Side-chain replacements in a nanobody against lysozyme

The starting design is a 112-residue nanobody (VHH), modelled against a patch of helices and loops on its target, lysozyme.

Target sequence: MTLDQITDYALRPAMALLPARMDTSEARCMLLAIGLQESRFVHRRQIGGPARGFWQFEKGTPASRGGVWGVFLHAASRDWLTALCRARGVAVDPDAIHAALEHDDVLAAGVARLLLWTDPKALPPVGETNAAWALYLRTWRPGKPKPDSWPTLYQQAVAAVRARADRSATHVAAMD

Starting binder sequence: EVQLVESGGGLVQAGGSLRLSCVASGITISDALLAWYRQPPGNERDWVATIWRDIKFYADSVKGRFTVSRDNAKNTLYLQMNSLEPEDTATYYCWDTDRDIWGQGTLVTVSS

Backbone model:
Amino acid sequence: MTLDQITDYALRPAMALLPARMDTSEARCMLLAIGLQESRFVHRRQIGGPARGFWQFEKGTPASRGGVWGVFLHAASRDWLTALCRARGVAVDPDAIHAALEHDDVLAAGVARLLLWTDPKALPPVGETNAAWALYLRTWRPGKPKPDSWPTLYQQAVAAVRARADRSATHVAAMD
Amino acid sequence: EVQLVESGGGLVQAGGSLRLSCVASGITISDALLAWYRQPPGNERDWVATIWRDIKFYADSVKGRFTVSRDNAKNTLYLQMNSLEPEDTATYYCWDTDRDIWGQGTLVTVSS
């Protein structure tokens, strides 16, 4: 899927189910960049492994506090995860949520947004490539980070967010 | 100051039952995310059960045998353990997940 399709079909519907303050250019940049890094927005299922959805969530465990369990266990995200699941018709159950991430991109985007919400720091300003990488590492904690791809993928996400902001403004050629 | 105090541990025969209690002070437990963990001798702490509001989760190894509950009036978390097995032998801890506060533990020994 293209970044515009992900924005229209996953990010915007997910953000509509969350508080308005969670929907920022900074958040959209992070979600697009992480999705590109994790799946290229091509794969929703890890072959031979436990990761599911475009943001490649594992179920996690209560002990590891990772994955879906981590979003549930964190006080800042727990109530919003509950509301999100109810809106998507998914039981508030890490097993049910994890299974649904493979087929519900709106739920997957919302869970990914809530994982970023658990981080105590403000989201990096749009274009801050190194700060965005650090946030990704803190929140997704990839077992084998691939830093060489990040600058290119992050810049694609930034370009997509900026292009949509320009289209949303009233300054387009249609004024003629 | 928040404190969690476990009790109800002891020696029990395989197939028996015990009820553990965790009395909380310094917090109201009605909206807390609370968990039971256990540490078998010489091993890491393992998750047993979690309760938040009316939502309960169990480790696969205890499903159908253990029940977590709470009494808000007594500010107490419970773990009902039925059909106990020797593998359930451990020190059992309650945990306030949001505050990262652990109790001191109560020892459960299941003899064969």

Numbering runs sequentially along each chain and follows no antibody scheme. In the binder's CDR1 loop, Leu33 rests against target Phe72, Leu73 and Arg78. In CDR2, Trp52 lies against target Phe72, Arg78 and Asp79, Ile55 touches target Val92, and Phe57 meets target Trp69, Phe72, Asp93 and Pro94. Framework Trp47 covers target Pro62 and Trp69. Salt bridges join binder Arg53 to target Asp79 and binder Asp98 to target Arg78.

All structures and effects here come from comparing computer predictions of the interface, and none is measured. Each round makes a replacement in the reference, the best binder design so far.

Problem 1. What does D98E do in CDR3?

Solution. The predicted effect is negative. Asp98 pairs with target Arg78, whereas the glutamate variant cannot be placed reliably on the target. Since glutamate keeps the charge and adds a methylene, the reach of the acid may matter.

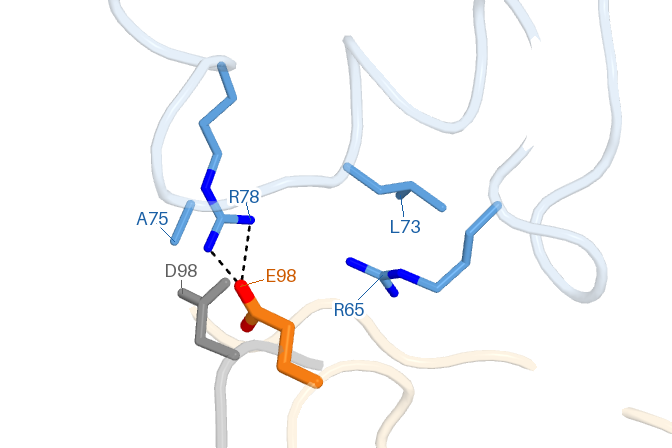
D98E beside target Arg65, Leu73, Ala75 and Arg78, with the old side chain gray, the new one orange and target residues blue. Dashes in these pictures mark polar contacts in a single prediction; some don't hold up in repeat predictions, and the text doesn't count them.

Problem 2. How does L33F, in CDR1, compare with the reference?

Solution. It is predicted to be deleterious. Leucine fits against target Phe72, Leu73 and Arg78, and with phenylalanine the binder's position becomes uncertain. A rigid ring may be too bulky for that space.

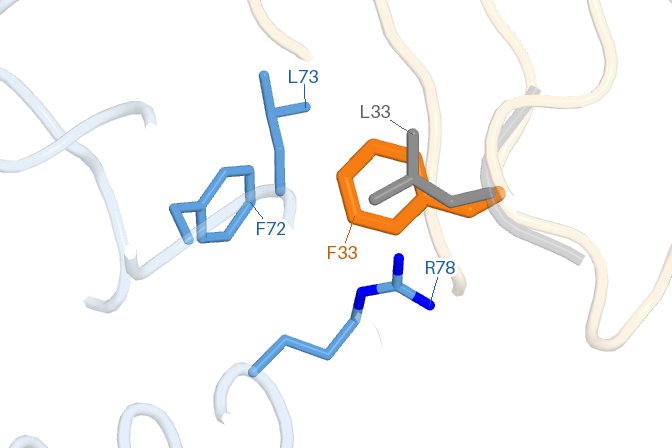
L33F with target Phe72, Leu73 and Arg78.

Problem 3. What follows from W52I in CDR2?

Solution. This round has a negative predicted effect. Tryptophan spans target Phe72, Arg78 and Asp79. The variant yields no dependable arrangement to inspect, but isoleucine probably cannot supply the same broad, flat surface.

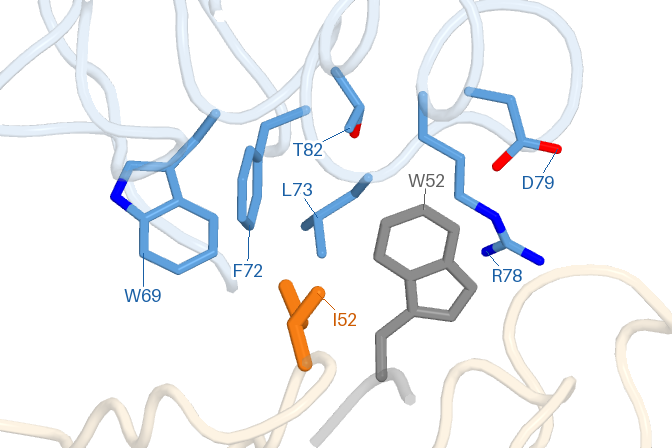
W52I among target Trp69, Phe72, Leu73, Arg78, Asp79 and Thr82.

Problem 4. What happens when L33V shortens a CDR1 side chain?

Solution. The replacement is predicted to be deleterious. Valine remains hydrophobic but may fall short of target Phe72, Leu73 and Arg78, which leucine reaches. The modelled complex is too uncertain to confirm this.

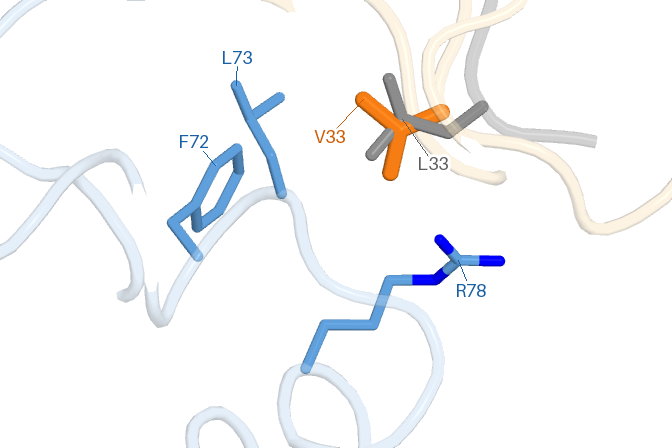
L33V near target Phe72, Leu73 and Arg78.

Problem 5. I55V removes a single carbon from CDR2. How does the design fare?

Solution. The effect is predicted to be negative. Ile55 touches target Val92, and the valine variant has no clear placement. Even a small loss of hydrophobic surface seems to matter here.

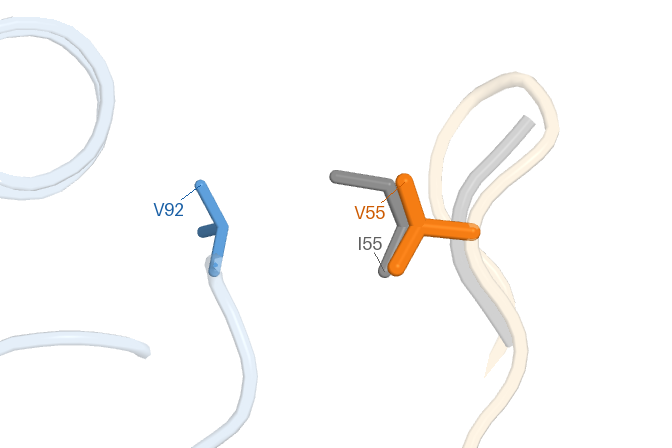
I55V next to target Val92.

Problem 6. What is the effect of R53Y in CDR2?

Solution. Tyrosine is predicted to be deleterious. Arg53 forms a salt bridge with target Asp79, which an uncharged ring cannot reproduce. That loss is a plausible cause, although the variant's own contacts are unresolved.

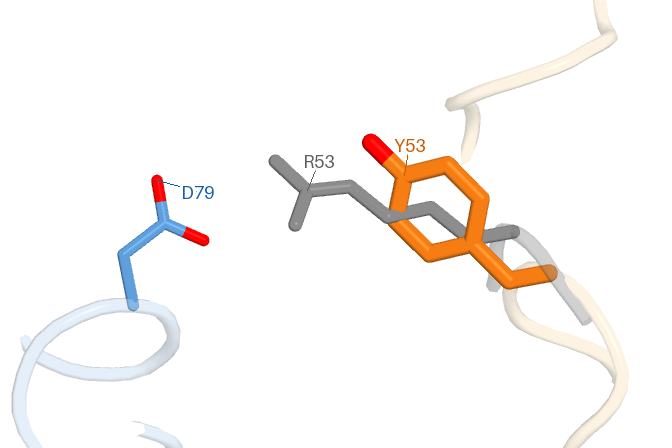
R53Y next to target Asp79.

Problem 7. How does the design respond to L33M?

Solution. The predicted effect is negative. Leucine's packing against target Phe72, Leu73 and Arg78 gives way to an ill-defined complex. With larger, smaller and more flexible side chains all falling behind, the site appears to prefer leucine's particular shape.

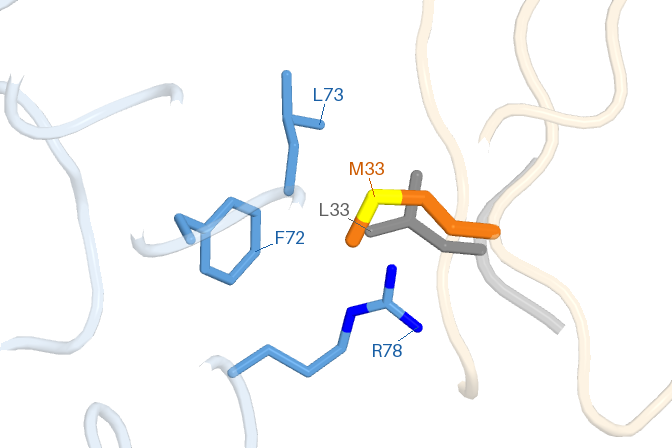
L33M alongside target Phe72, Leu73 and Arg78.

Problem 8. What does F57M do in CDR2?

Solution. It is predicted to be strongly beneficial, and this variant becomes the reference. Methionine retains the contacts with target Trp69, Phe72 and Pro94 and gives up the one with Asp93. Elsewhere, binder Lys63 gains a salt bridge to target Asp95. An aliphatic chain may fit against the target's rings more easily than phenylalanine does, letting the neighboring framework settle too.

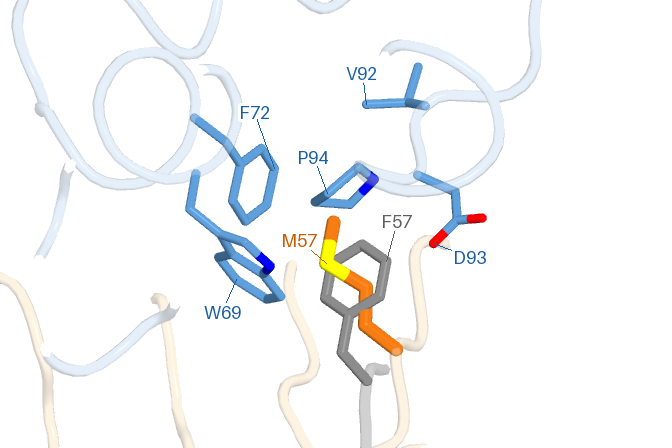
F57M among target Trp69, Phe72, Val92, Asp93 and Pro94.

Problem 9. With Met57 in place, what comes of D98G?

Solution. The predicted effect is large and negative. The salt bridge to target Arg78 disappears, and glycine makes no lasting contact in its place. It may also loosen CDR3. Together with D98E, this suggests that both charge and length count.

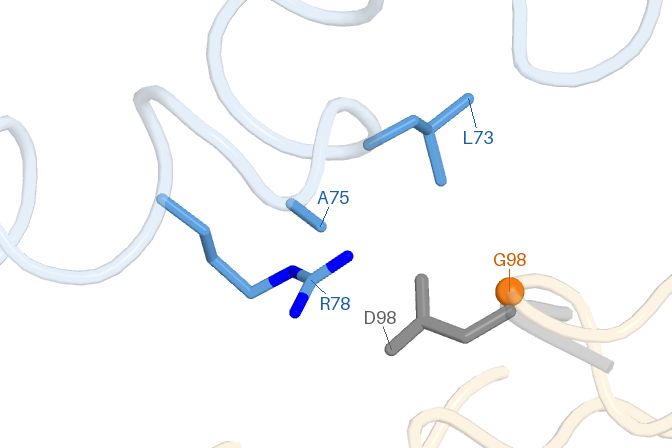
D98G with target Leu73, Ala75 and Arg78.

Problem 10. How does W52S compare with the reference?

Solution. Serine is predicted to be strongly deleterious. No trustworthy binding arrangement emerges, perhaps because a small polar group leaves bare the surface that tryptophan covers on target Phe72, Arg78 and Asp79.

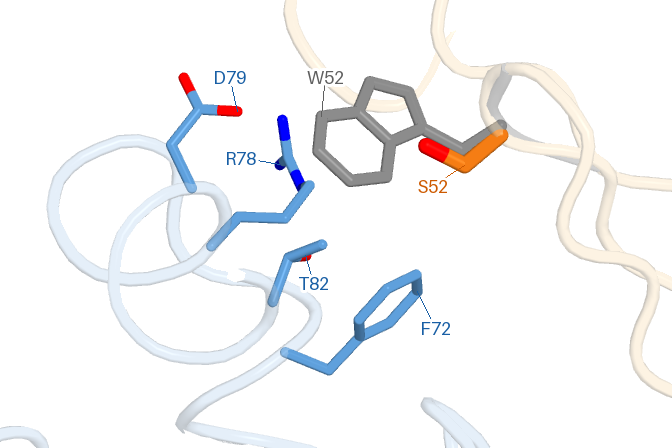
W52S laid onto the earlier design's pose, with target Phe72, Arg78, Asp79 and Thr82.

Problem 11. What happens with T97N in CDR3?

Solution. The predicted effect is positive, so Asn97 joins Met57 in the reference. Threonine only grazes target Arg65 and Leu73, while asparagine forms hydrogen bonds to Arg65 and to the backbone of Leu73. Its amide reaches farther than threonine's hydroxyl and can both donate and accept, which probably suits these partners.

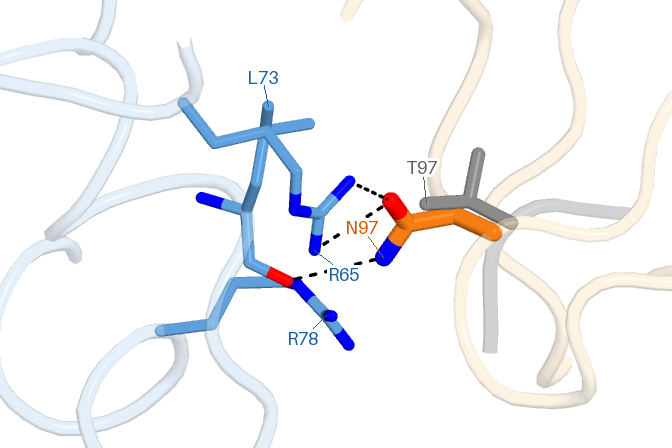
T97N near target Arg65, Leu73 and Arg78.

Problem 12. What does N97F do at the same position?

Solution. It is predicted to be highly deleterious, and Asn97 stays. Phenylalanine leans on target Arg65 and Leu73 but loses the hydrogen bonds to them. Added bulk is apparently a poor substitute for those polar interactions.

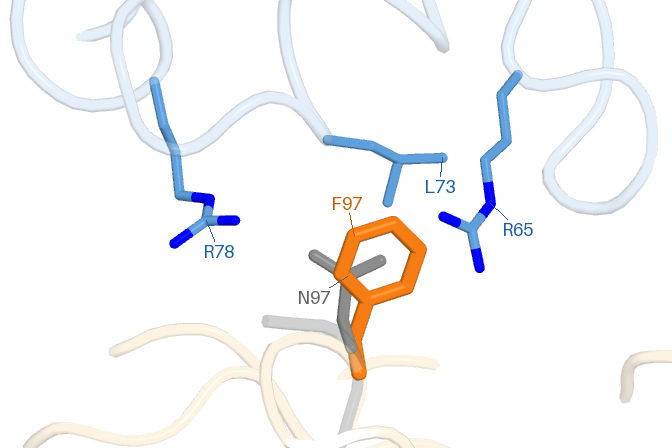
N97F near target Arg65, Leu73 and Arg78.

Problem 13. How does M57L fare in CDR2?

Solution. The replacement is predicted to be beneficial and is carried forward. Leucine keeps the contacts with target Trp69, Phe72 and Pro94 and regains Asp93. Phenylalanine also touches Asp93, so that contact alone cannot explain the gain. Leucine may fill the site with less bulk than a ring and less flexibility than methionine.

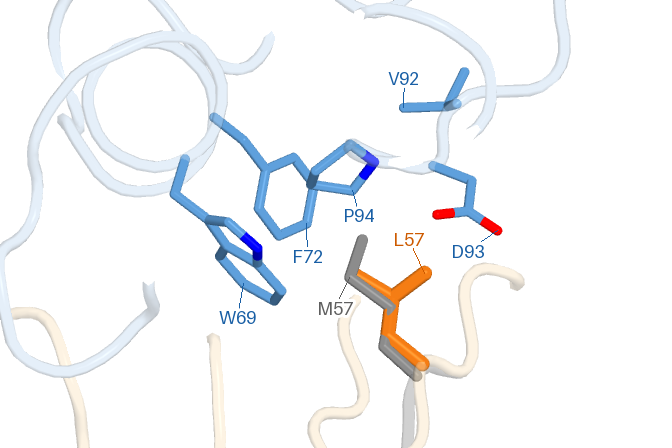
M57L among target Trp69, Phe72, Val92, Asp93 and Pro94.

Problem 14. S30E adds a charge to CDR1. What is the result?

Solution. It is predicted to be roughly neutral, and the reference keeps Ser30. Neither side chain engages the target consistently, so the new charge probably has no partner there.

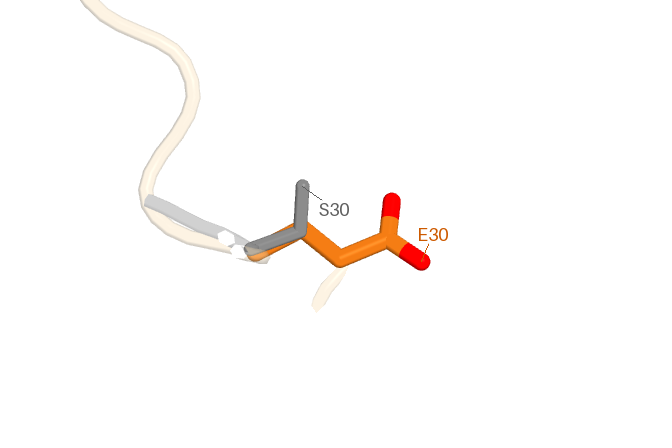
S30E, with no target residue close enough to be drawn.

Problem 15. What is the effect of W52T?

Solution. A strongly negative effect is predicted. Threonine still touches target Phe72 but loses Arg78 and Asp79. Salt bridges also vanish between binder Asp54 and target Arg86 and between binder Lys63 and target Asp95, while Asp54 ends up near the like charge of target Asp79. Tryptophan thus seems to hold the surrounding interface in register as well as supplying its own contacts.

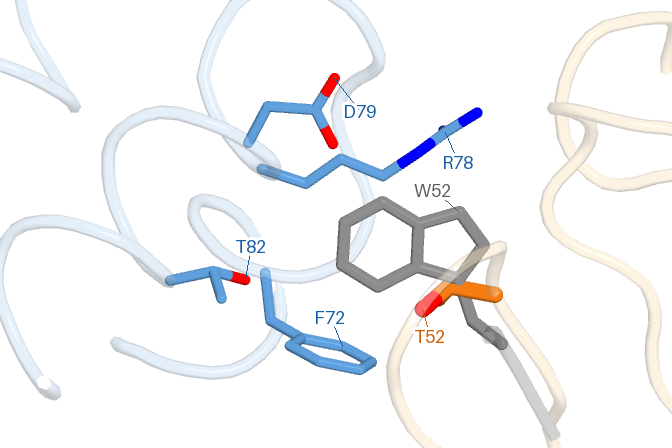
W52T with target Phe72, Arg78, Asp79 and Thr82.

The best design overall is F57L+T97N, with Leu57 reached by way of methionine. Relative to the start, the predicted effect is strongly positive, and the interface is modelled with confidence.

Final binder sequence: EVQLVESGGGLVQAGGSLRLSCVASGITISDALLAWYRQPPGNERDWVATIWRDIKLYADSVKGRFTVSRDNAKNTLYLQMNSLEPEDTATYYCWDNDRDIWGQGTLVTVSS

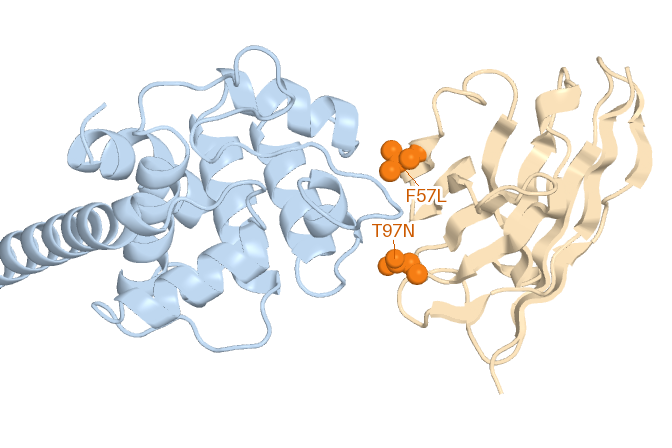
The whole final complex, with the target pale blue, the binder pale orange and the side chains of F57L+T97N as orange spheres.

The predictions favor a binder that surrounds the target's helical patch of Trp69, Phe72 and Leu73 with closely fitted hydrophobic side chains. On the binder, that means leucine at 33, a broad tryptophan ring at 52, isoleucine at 55 and an aliphatic residue at 57, where leucine leads methionine and both lead phenylalanine. Binder Trp47 also contributes packing, though no round tests it.

Around this core, they favor matched polar partners: an amide at binder position 97 for target Arg65 and the Leu73 backbone, a short acid at 98 for target Arg78, and a positive charge at 53 for target Asp79. Binder Asp54 and Lys63 add salt bridges to target Arg86 and Asp95, while binder Asp60 sits near the like charge of Asp95, but none of these is tested directly. The changes to avoid, according to the predictions, are shrinking binder Trp52 or Ile55, reshaping Leu33, lengthening or removing the acid at 98, and trading the polar contacts at 53 or 97 for an aromatic ring.